# Reading an Interface, Edit by Edit: A Minibinder against a DUF1203 Domain-Containing Protein

The target is the DUF1203 domain-containing protein from Roseateles: MSARQFQIEGLPAANFSALFDLPDTELQSRHIQRRIVAELHDAPCRVSLMDAEPGEEVLLLPFAHHTLATPYRSSGPIFVRRNASEAMLQPGEVPDSLRRRLLALRAYDAAGWMLACDVSEGQQVEALIERLLQLPGSAFVNIHYARAGCYAARARWA

The starting binder is a 74-residue minibinder: MSAAEAFRELYPRPFNRADLIEMAEFPREQMREQTYMLEYADDLSGNEREMILWELRYSSDQLAYALEELREQS

In silico complex, binder last:
């Protein structure tokens, strides 16, 4: 009997690709900032689930990572790379961009109520993802970077 | 528009009192963690610090919403 495997998902590229071609005044009216990455690892992209490289263009923008109608509705800033390829992770795969960071995980039921949360080093996060998805009623886990608190990715059972 | 007014546009109504208390408690805990990082972390990058400040403002707005709703019910 094979073990059940989780799937980590990046955000769809189509949600962001047209934003890069907007004039800066329109981006500003939407609270979006265009930036050129200065240092490696400073701008982890939520579409590709890879860190943007120095010299790349990114957007810093508000993103509603929990929209279900409970007290846990949440929004926060994310980075997205221009021309990001969507993450193509295998079941059970954790990308290096997450593995290198301390992560805060939040487990939710299907109605969006938080069931549990905990912190793990990214290098060992598989066990925490599995434990949280195994909770009765668990529907998804949001992964946040623990230091900055911002949304990184979502995990579900594959 | 106040933070409370902006948040009312986002939530179905009405929340009961217990839900509103939980809505106050969660952002309060988030704000404690955020301010701890701003005060005590010695290696925050400029991007990390900026994102923590954004998260802190959002948590503050969510708390203000919950407190205003609780006040209106009392």
């Amino acid at each position: 009997m094979s073990a059940r495997q989780f799937q980590i998902e990046g955000l769809p590229a189509a949600n962001f690709s047209a934003l890069f071609d907007l004039p800066d005044t329109e981006l500003q009216s939407r609270h979006i900032q265009r930036r050129i990455v200065a240092e490696l690892h400073d701008a982890p992209c939520r579409v590709s689930l890879m860190d943007a490289e120095p010299g790349e263009e990114v957007l810093l923008l508000p993103f509603a990572h929990h929209t279900l109608a409970t007290p846990y509705r949440s929004s926060g800033p994310i980075f997205v790379r221009r021309n990001a390829s969507e993450a193509m992770l295998q079941p059970g795969e954790v990308p290096d961009s997450l593995r290198r960071r301390l992560l805060a995980l939040r487990a939710y039921d299907a109605a969006g109520w938080m069931l549990a949360c905990d912190v793990s080093e990214g290098q060992q996060v598989e066990a925490l993802i599995e434990r949280l998805l195994q909770l009765p009623g668990s529907a998804f886990v949001n992964i946040h970077y623990a230091r900055a608190g911002c949304y990184a990715a979502r995990a579900r059972w594959a | 528009m106040s933070a409370a007014e902006a948040f009312r546009e986002l939530y179905p109504r009405p929340f009961n009192r217990a839900d509103l208390i939980e809505m106050a408690e969660f952002p309060r805990e988030q704000m404690r963690e955020q301010t701890y990082m701003l005060e005590y972390a010695d290696d925050l990058s400029g991007n990390e610090r900026e994102m923590i400040l954004w998260e802190l403002r959002y948590s503050s707005d969510q708390l203000a919403y919950a407190l205003e709703e609780l006040r209106e019910q009392s």

All structures and binding outcomes here are computed, not measured.

## Round 1: Q62F

Q: Gln62 lies in helix 3 of the binder. What happens when its polar amide becomes an aromatic ring?

A: Q62F is predicted to diminish binding, so the starting design remains the incumbent. Neither version gives a dependable placement on the target, so no contact can be credited or blamed, and the cause stays open.

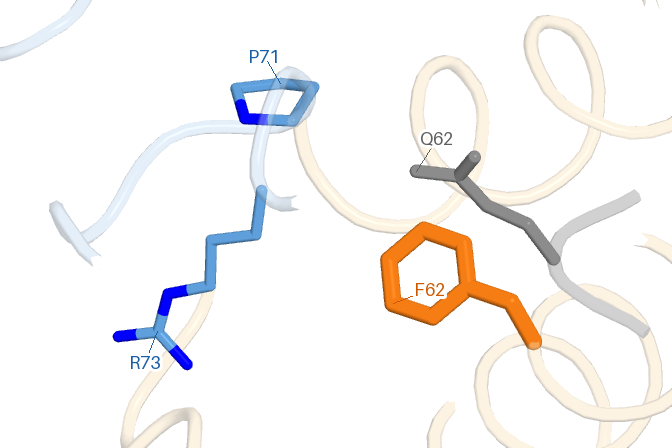
Close-up of Q62F, with the old side chain in gray, the new one in orange and the target's Pro71 and Arg73 in blue. The close-ups each come from a single predicted structure, whose polar contacts are dashed; a bond that most other predictions lack is treated as absent in the text.

## Round 2: M51W

Q: Met51, also in helix 3, is flexible and hydrophobic. Does the much larger Trp serve better?

A: M51W is predicted to bind more weakly, and Met51 stays. The modelled poses are again too uncertain to read contacts from. Trp's bulk may be a problem here, but that is only a guess.

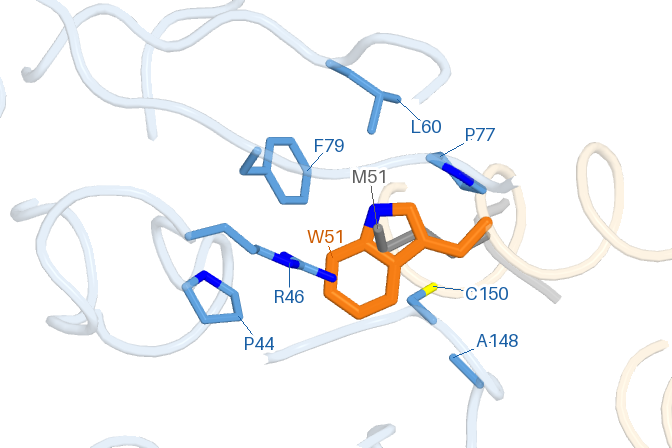
Close-up of M51W, with the target's Leu60, Pro77, Phe79 and Cys150 among the residues drawn.

## Round 3: M23Q

Q: In helix 2, M23Q keeps a side chain of similar length but makes it polar. What is the effect?

A: The edit is expected to reduce affinity and is not kept. With no reliable pose before or after, the contacts explain nothing. The loss of hydrophobic character is a possible reason, since length hardly changes.

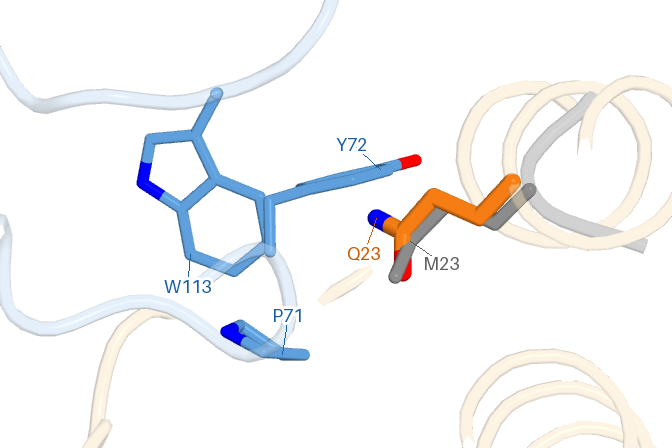
Close-up of M23Q, with the old binder laid onto the new pose and the target's Pro71, Tyr72 and Trp113 drawn.

## Round 4: Y58E

Q: Tyr58 is in helix 3. What follows from exchanging its ring for a negatively charged carboxylate?

A: Y58E is predicted to boost binding and becomes the incumbent. The old Tyr has no trustworthy contacts to compare with, but the new Glu58 hydrogen-bonds to the target's Ser75 and rests against it. A polar partner for Ser75's hydroxyl probably suits this spot.

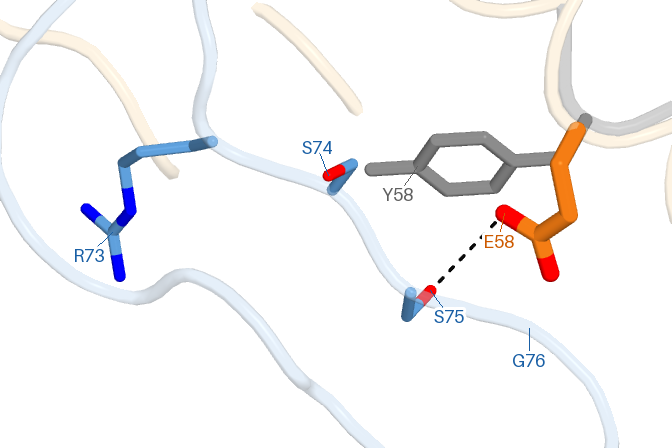
Close-up of Y58E, with the target's Arg73, Ser74, Ser75 and Gly76 drawn.

## Round 5: Q30K

Q: Gln30 sits in helix 2. How does the design respond to a positive charge there?

A: Q30K is predicted to be tolerated, with no clear change, so the incumbent keeps Gln30. The old side chain only grazes the target's Arg106; the new Lys30 brings a like charge near it, which is normally unfavorable. Elsewhere, the binder's Gln62 gains a hydrogen bond to the backbone of Arg73, which may offset some of that cost.

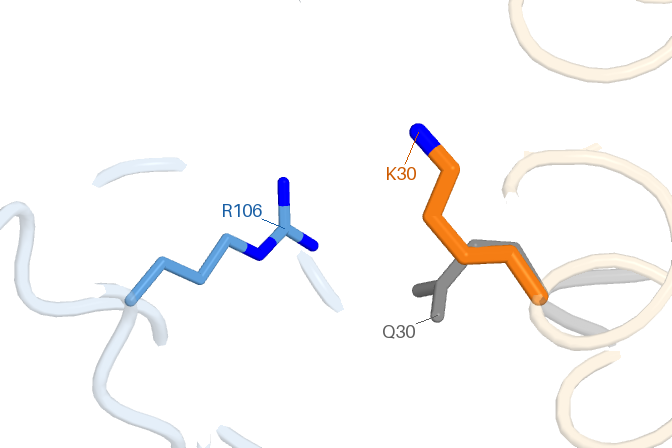
Close-up of Q30K, with the target's Arg106 drawn.

## Round 6: E55Q

Q: Glu55, in helix 3, becomes its neutral amide counterpart, nearly identical in size. Does losing the charge matter?

A: Yes: E55Q is predicted to be damaging, and Glu55 is retained. In the incumbent, it lies against the target's Pro77, Gly149 and Cys150, whereas the edited design has no dependable pose. Size barely differs, so the lost charge is the likelier cause, though these contacts show no charged partner for it.

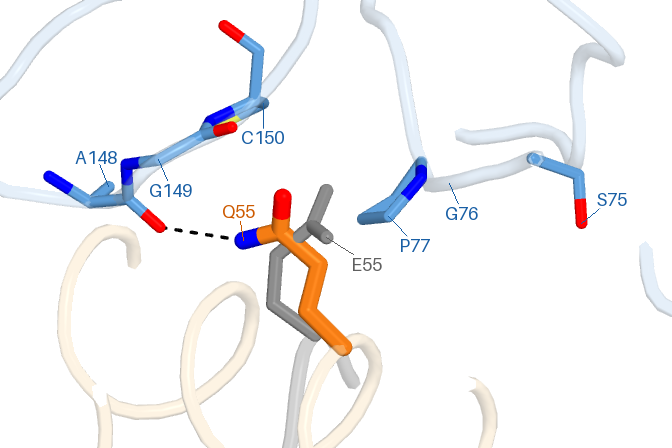
Close-up of E55Q, with the target's Pro77, Ala148, Gly149 and Cys150 among the residues drawn.

## Round 7: Q30E/E55D

Q: Two edits arrive together: Q30E adds a negative charge in helix 2, and E55D shortens an acid in helix 3. What does the pair do?

A: The pair is predicted to bind much more weakly, and neither edit is carried forward. Before, Gln30 makes only slight contact with the target's Arg106, and Glu55 lies on Pro77, Gly149 and Cys150; afterwards, no reliable pose remains. A negative charge near Arg106 sounds helpful, so the shorter acid may be at fault, but this round cannot separate the two.

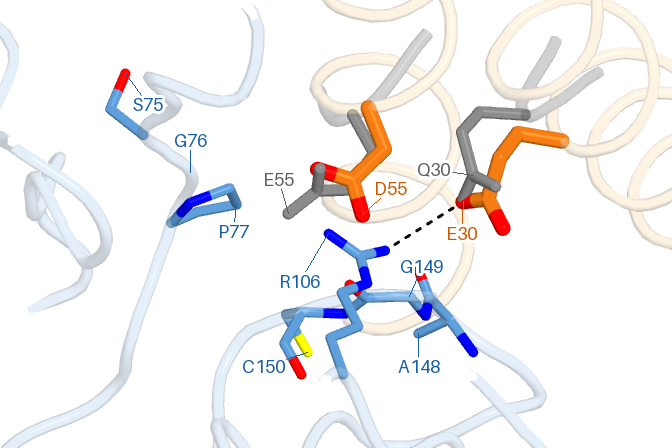
Close-up of Q30E/E55D, with the target's Pro77, Arg106, Gly149 and Cys150 among the residues drawn.

## Round 8: N47Y

Q: Asn47 opens helix 3 with a small polar side chain. What does a large aromatic one do instead?

A: N47Y is predicted to be advantageous and joins the incumbent. Asn47 hydrogen-bonds to the target's Arg35 and Asp42 and touches Asp42 and Phe79. Tyr47 gives up those hydrogen bonds but lies against Asp42, Ala43 and Phe79. The binder's Glu50 also loses a hydrogen bond to Gln33, while Gln62 gains one to the backbone of Arg73. Broader aromatic contact, including with Phe79, plausibly outweighs the lost polar bonds.

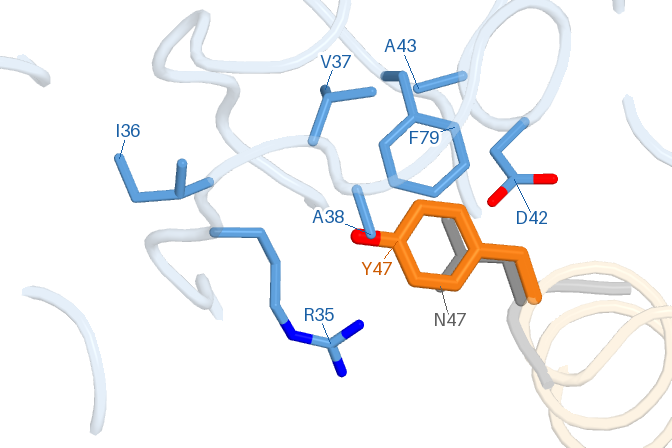
Close-up of N47Y, with the target's Arg35, Asp42, Ala43 and Phe79 among the residues drawn.

## Round 9: F26W

Q: Phe26 is in helix 2. What is the effect of replacing it with Trp, a still larger aromatic?

A: F26W is expected to enhance affinity, and Trp26 is carried forward. Phe26 already covers the target's Tyr72 and Met114; Trp26 keeps both and reaches Arg106 as well. The extra aromatic surface is the likely benefit.

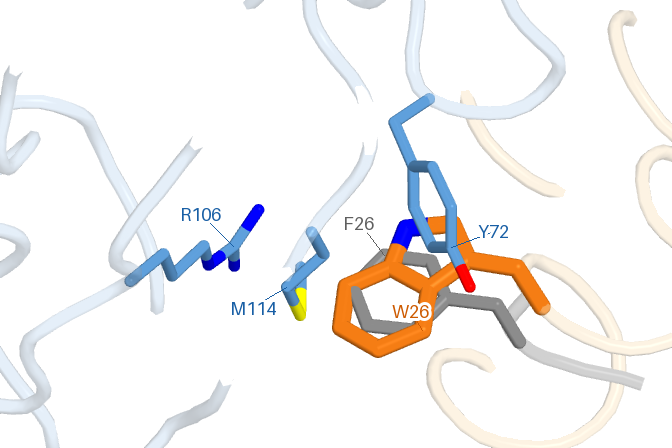
Close-up of F26W, with the target's Tyr72, Arg106 and Met114 drawn.

## Round 10: F15I

Q: Phe15 sits in the loop before helix 2. Can a smaller, branched aliphatic residue replace it?

A: Not well: F15I is predicted to diminish binding, and Phe15 stays. The ring rests on the target's Ala69 and Thr70, while Ile15 holds no lasting contact. The binder's Arg13 picks up Trp113, evidently without making up the difference. Ile is probably too small to fill the ring's role.

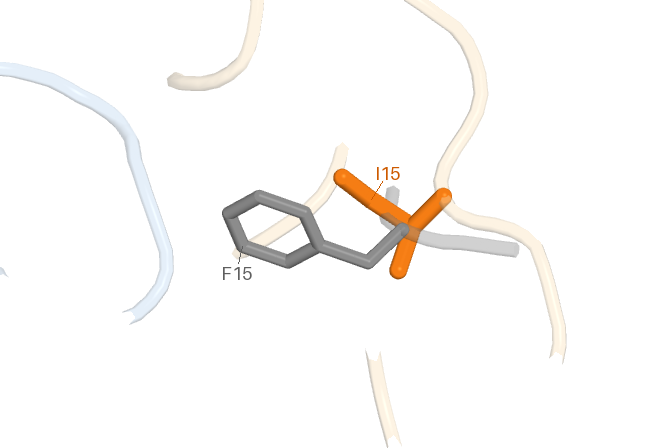
Close-up of F15I, with the old binder laid onto the new pose; no target residue is close enough to be drawn.

## Round 11: L10A

Q: Leu10 is in helix 1. What does trimming its side chain to a methyl group cost?

A: Little, it seems: L10A is predicted to be tolerated, leaving affinity about level, and the incumbent keeps Leu10. The binder's backbone at Leu10 hydrogen-bonds to the target's Arg73, and that bond disappears with Ala10. It therefore appears to contribute little to the predicted affinity.

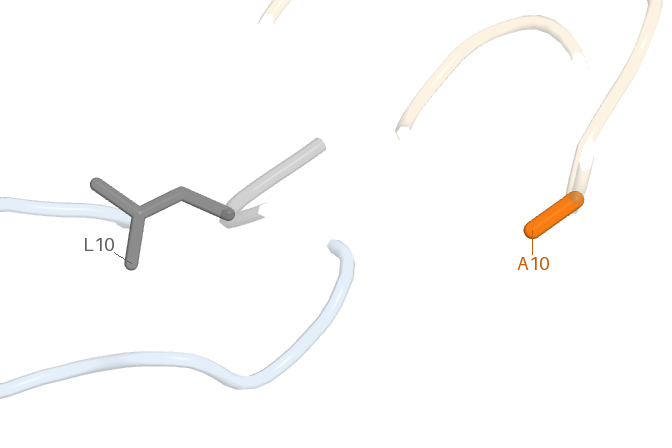
Close-up of L10A, with the old binder laid onto the new pose; no target residue is close enough to be drawn.

## Round 12: E22I/E55N

Q: Another pair: E22I turns an acid in helix 2 into a hydrophobic residue, and E55N puts a short amide in helix 3. How does the combination fare?

A: Together they are predicted to bind more tightly, and both enter the incumbent. Glu22 touches the target's Pro71 and Tyr72 and hydrogen-bonds to Tyr72; Ile22 drops that bond but adds Trp113 to the packing. Glu55's contacts with Pro77, Gly149 and Cys150 give way to a hydrogen bond from Asn55 to the backbone of Ala148. The binder's Asp19 also gains Pro71, while Glu58 loses Gly76. Ile suits such nonpolar surroundings, but the gain belongs to the pair until each edit is tested alone.

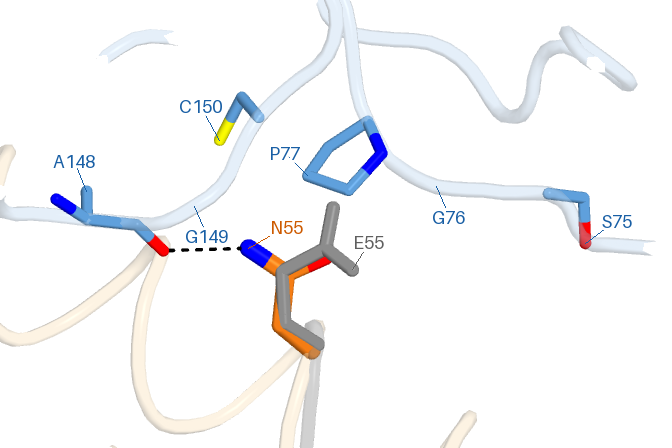
Close-up of E55N from this pair, with the target's Pro77, Ala148, Gly149 and Cys150 among the residues drawn.

## Round 13: M37S

Q: Met37 is at the end of helix 2. What if it becomes the short, polar Ser?

A: M37S is predicted to be severely damaging, so Met37 remains. Met37 lies along the target's Arg147, which Ser37 scarcely reaches, and the hydrogen bond from the binder's Asp43 backbone to Arg147 is lost too. Ser is probably too short to cover Arg147.

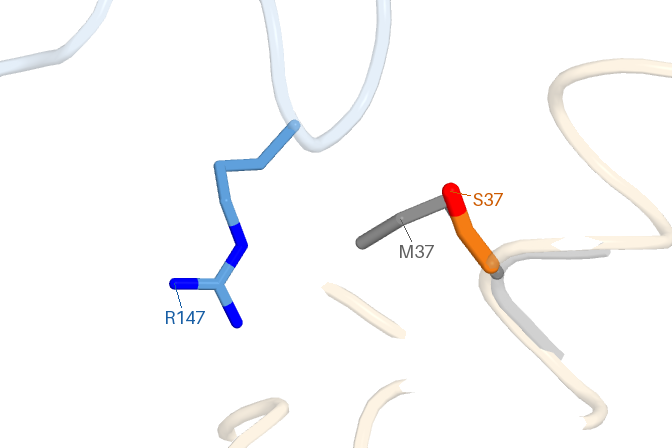
Close-up of M37S, with the target's Arg147 drawn.

## Round 14: E48N

Q: Near the start of helix 3, E48N replaces an acid with a shorter, neutral amide. What changes?

A: Predicted affinity falls sharply, and Glu48 is kept. Glu48 forms a salt bridge with the target's Arg147; Asn48 has only a faint contact with Ala148. The binder's Ile22 also loses Trp113, and the Asp43 backbone loses its bond to Arg147. The missing negative charge opposite Arg147 is the likeliest reason.

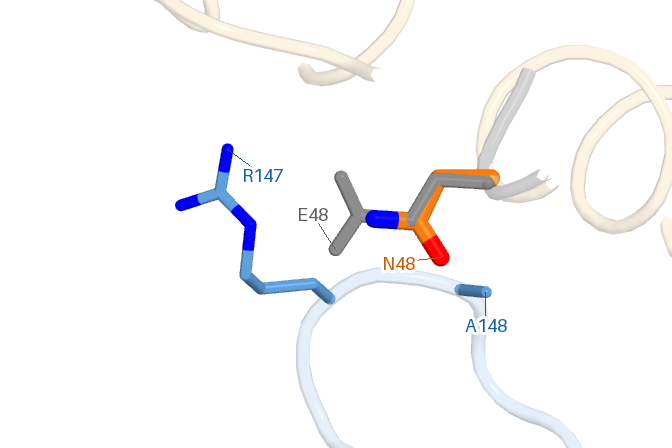
Close-up of E48N, with the target's Arg147 and Ala148 drawn.

## Round 15: D43A

Q: Asp43 lies in the loop between helices 2 and 3. Is its acidic side chain needed?

A: Apparently not: D43A is predicted to be tolerated, with no clear change, and the incumbent keeps Asp43. The side chain's salt bridge with the target's Arg147 goes, but the backbone hydrogen bond at position 43 persists, and the binder's Asp42 backbone adds another. Those backbone bonds may compensate for the lost charge.

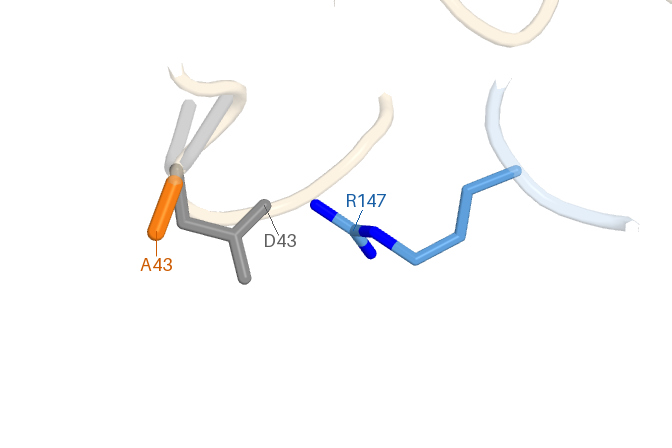
Close-up of D43A, with the target's Arg147 drawn.

## Round 16: Q62F

Q: Q62F returns, now on a much-changed incumbent. Does the new setting alter the result?

A: No, it is again predicted to bind more weakly, and Gln62 stays. This time the contacts can be read: Gln62 hydrogen-bonds to the backbone of the target's Pro71, whereas Phe62 merely lies against that residue. The binder's Glu58 also loses its packing on Ser75. Phe cannot replace the amide's hydrogen bond, which probably explains the drop.

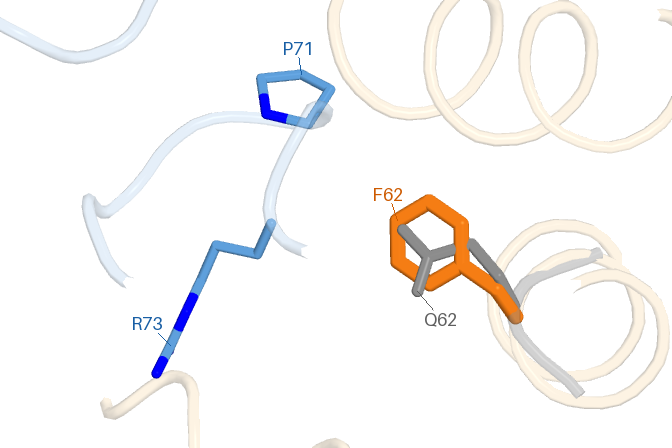
Close-up of Q62F on the later incumbent, with the target's Pro71 and Arg73 drawn.

## Round 17: M51Y

Q: Position 51 is tried with Tyr, another large aromatic. What is the result?

A: M51Y is predicted to be highly damaging, and Met51 remains. Met51 nestles against the target's Leu60, Pro77, Phe79 and Cys150; with Tyr51 the dependable pose is gone. A bulky, rigid ring probably fits poorly where flexible Met sits, in line with the earlier result for Trp.

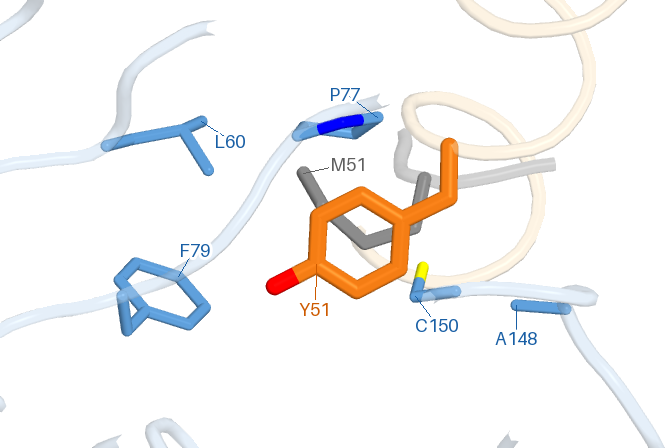
Close-up of M51Y, with the target's Leu60, Pro77, Phe79 and Cys150 among the residues drawn.

## Round 18: M23L

Q: M23L swaps one hydrophobic residue in helix 2 for another. Does the difference in shape matter?

A: Hardly: the edit is predicted to be tolerated, with affinity about unchanged, and Met23 is kept. Both side chains rest on the target's Pro71. The binder's Phe15 gains Pro71 while Glu58 loses its packing on Ser75. Similar hydrophobic character likely explains the even result.

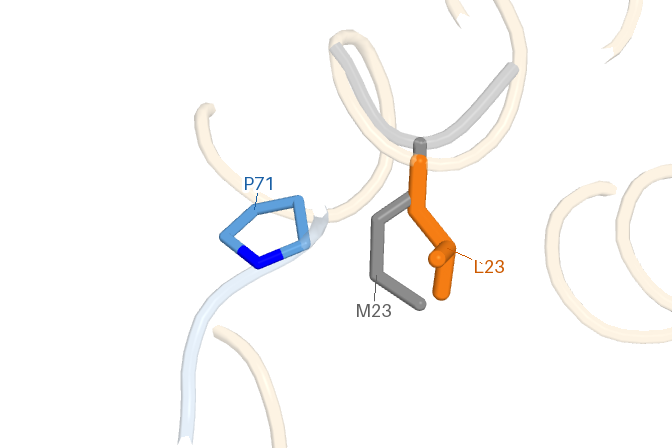
Close-up of M23L, with the target's Pro71 drawn.

## Round 19: D19E

Q: D19E lengthens an acid in helix 2 while preserving its charge. What does the extra length bring?

A: D19E is predicted to be advantageous and replaces Asp19 in the incumbent. Both acids touch the target's Pro71 and Trp113, so the listed contacts do not explain the gain. Glu's greater length may allow a better fit, but that is tentative.

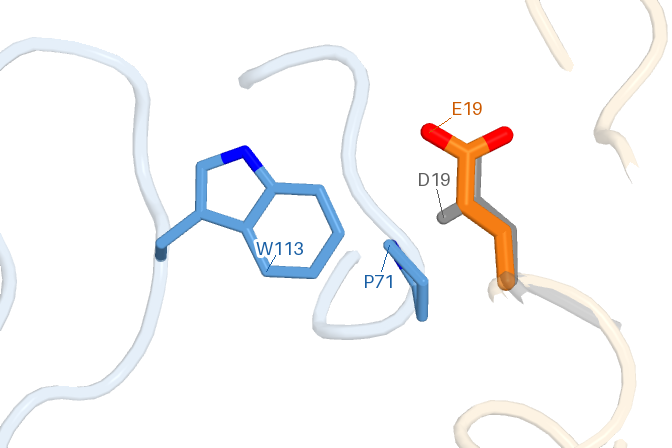
Close-up of D19E, with the target's Pro71 and Trp113 drawn.

## What this target wants from a binder

The best design carries Y58E, N47Y, F26W, E22I/E55N and D19E, and is predicted to bind far more tightly than the start: MSAAEAFRELYPRPFNRAELIIMAEWPREQMREQTYMLEYADDLSGYEREMILWNLRESSDQLAYALEELREQS

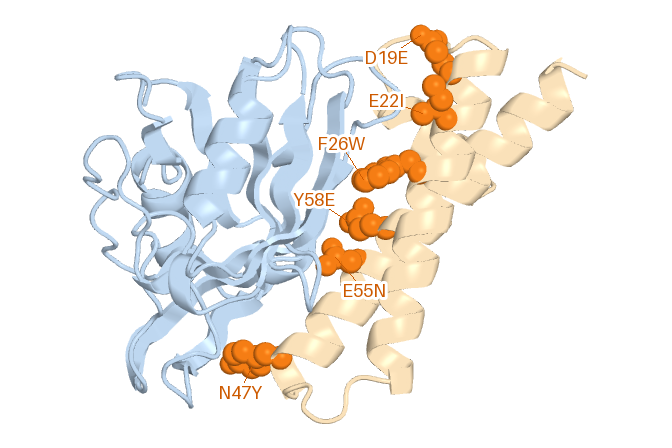
The whole final complex, with the target in pale blue, the binder in pale orange and the side chains that differ from the start as orange spheres.

The predictions favor anchoring the target's Arg147 with an acid at position 48 and a long hydrophobic side chain at 37; Asn and Ser there are costly. The acid at 43 looks dispensable, as does the Leu side chain at 10.

Around the target's Pro71, Tyr72 and Trp113, they favor hydrophobic surface: Trp at 26, Met or Leu at 23, and probably Ile at 22, though Ile22 was tested only alongside Asn55. Phe15 should stay aromatic rather than shrink to Ile, and Glu is preferred to Asp at 19.

In helix 3, Met51 suits the patch formed by Leu60, Pro77 and Cys150, where Trp and Tyr both fare worse. Tyr is favored at 47, Glu at 58 beside Ser75, and Gln at 62, where Phe loses twice. Position 55 is delicate: Gln alone is unfavorable, while Asn is favorable only as part of a pair. At 30, near Arg106, Lys brings no gain, and Glu was tried only within a harmful pair.

Trp54, against Leu60, Leu61, Pro62 and Pro77, and Glu50, in a salt bridge with Arg35, also belong to the final modelled interface. Neither was varied, so their importance remains untested.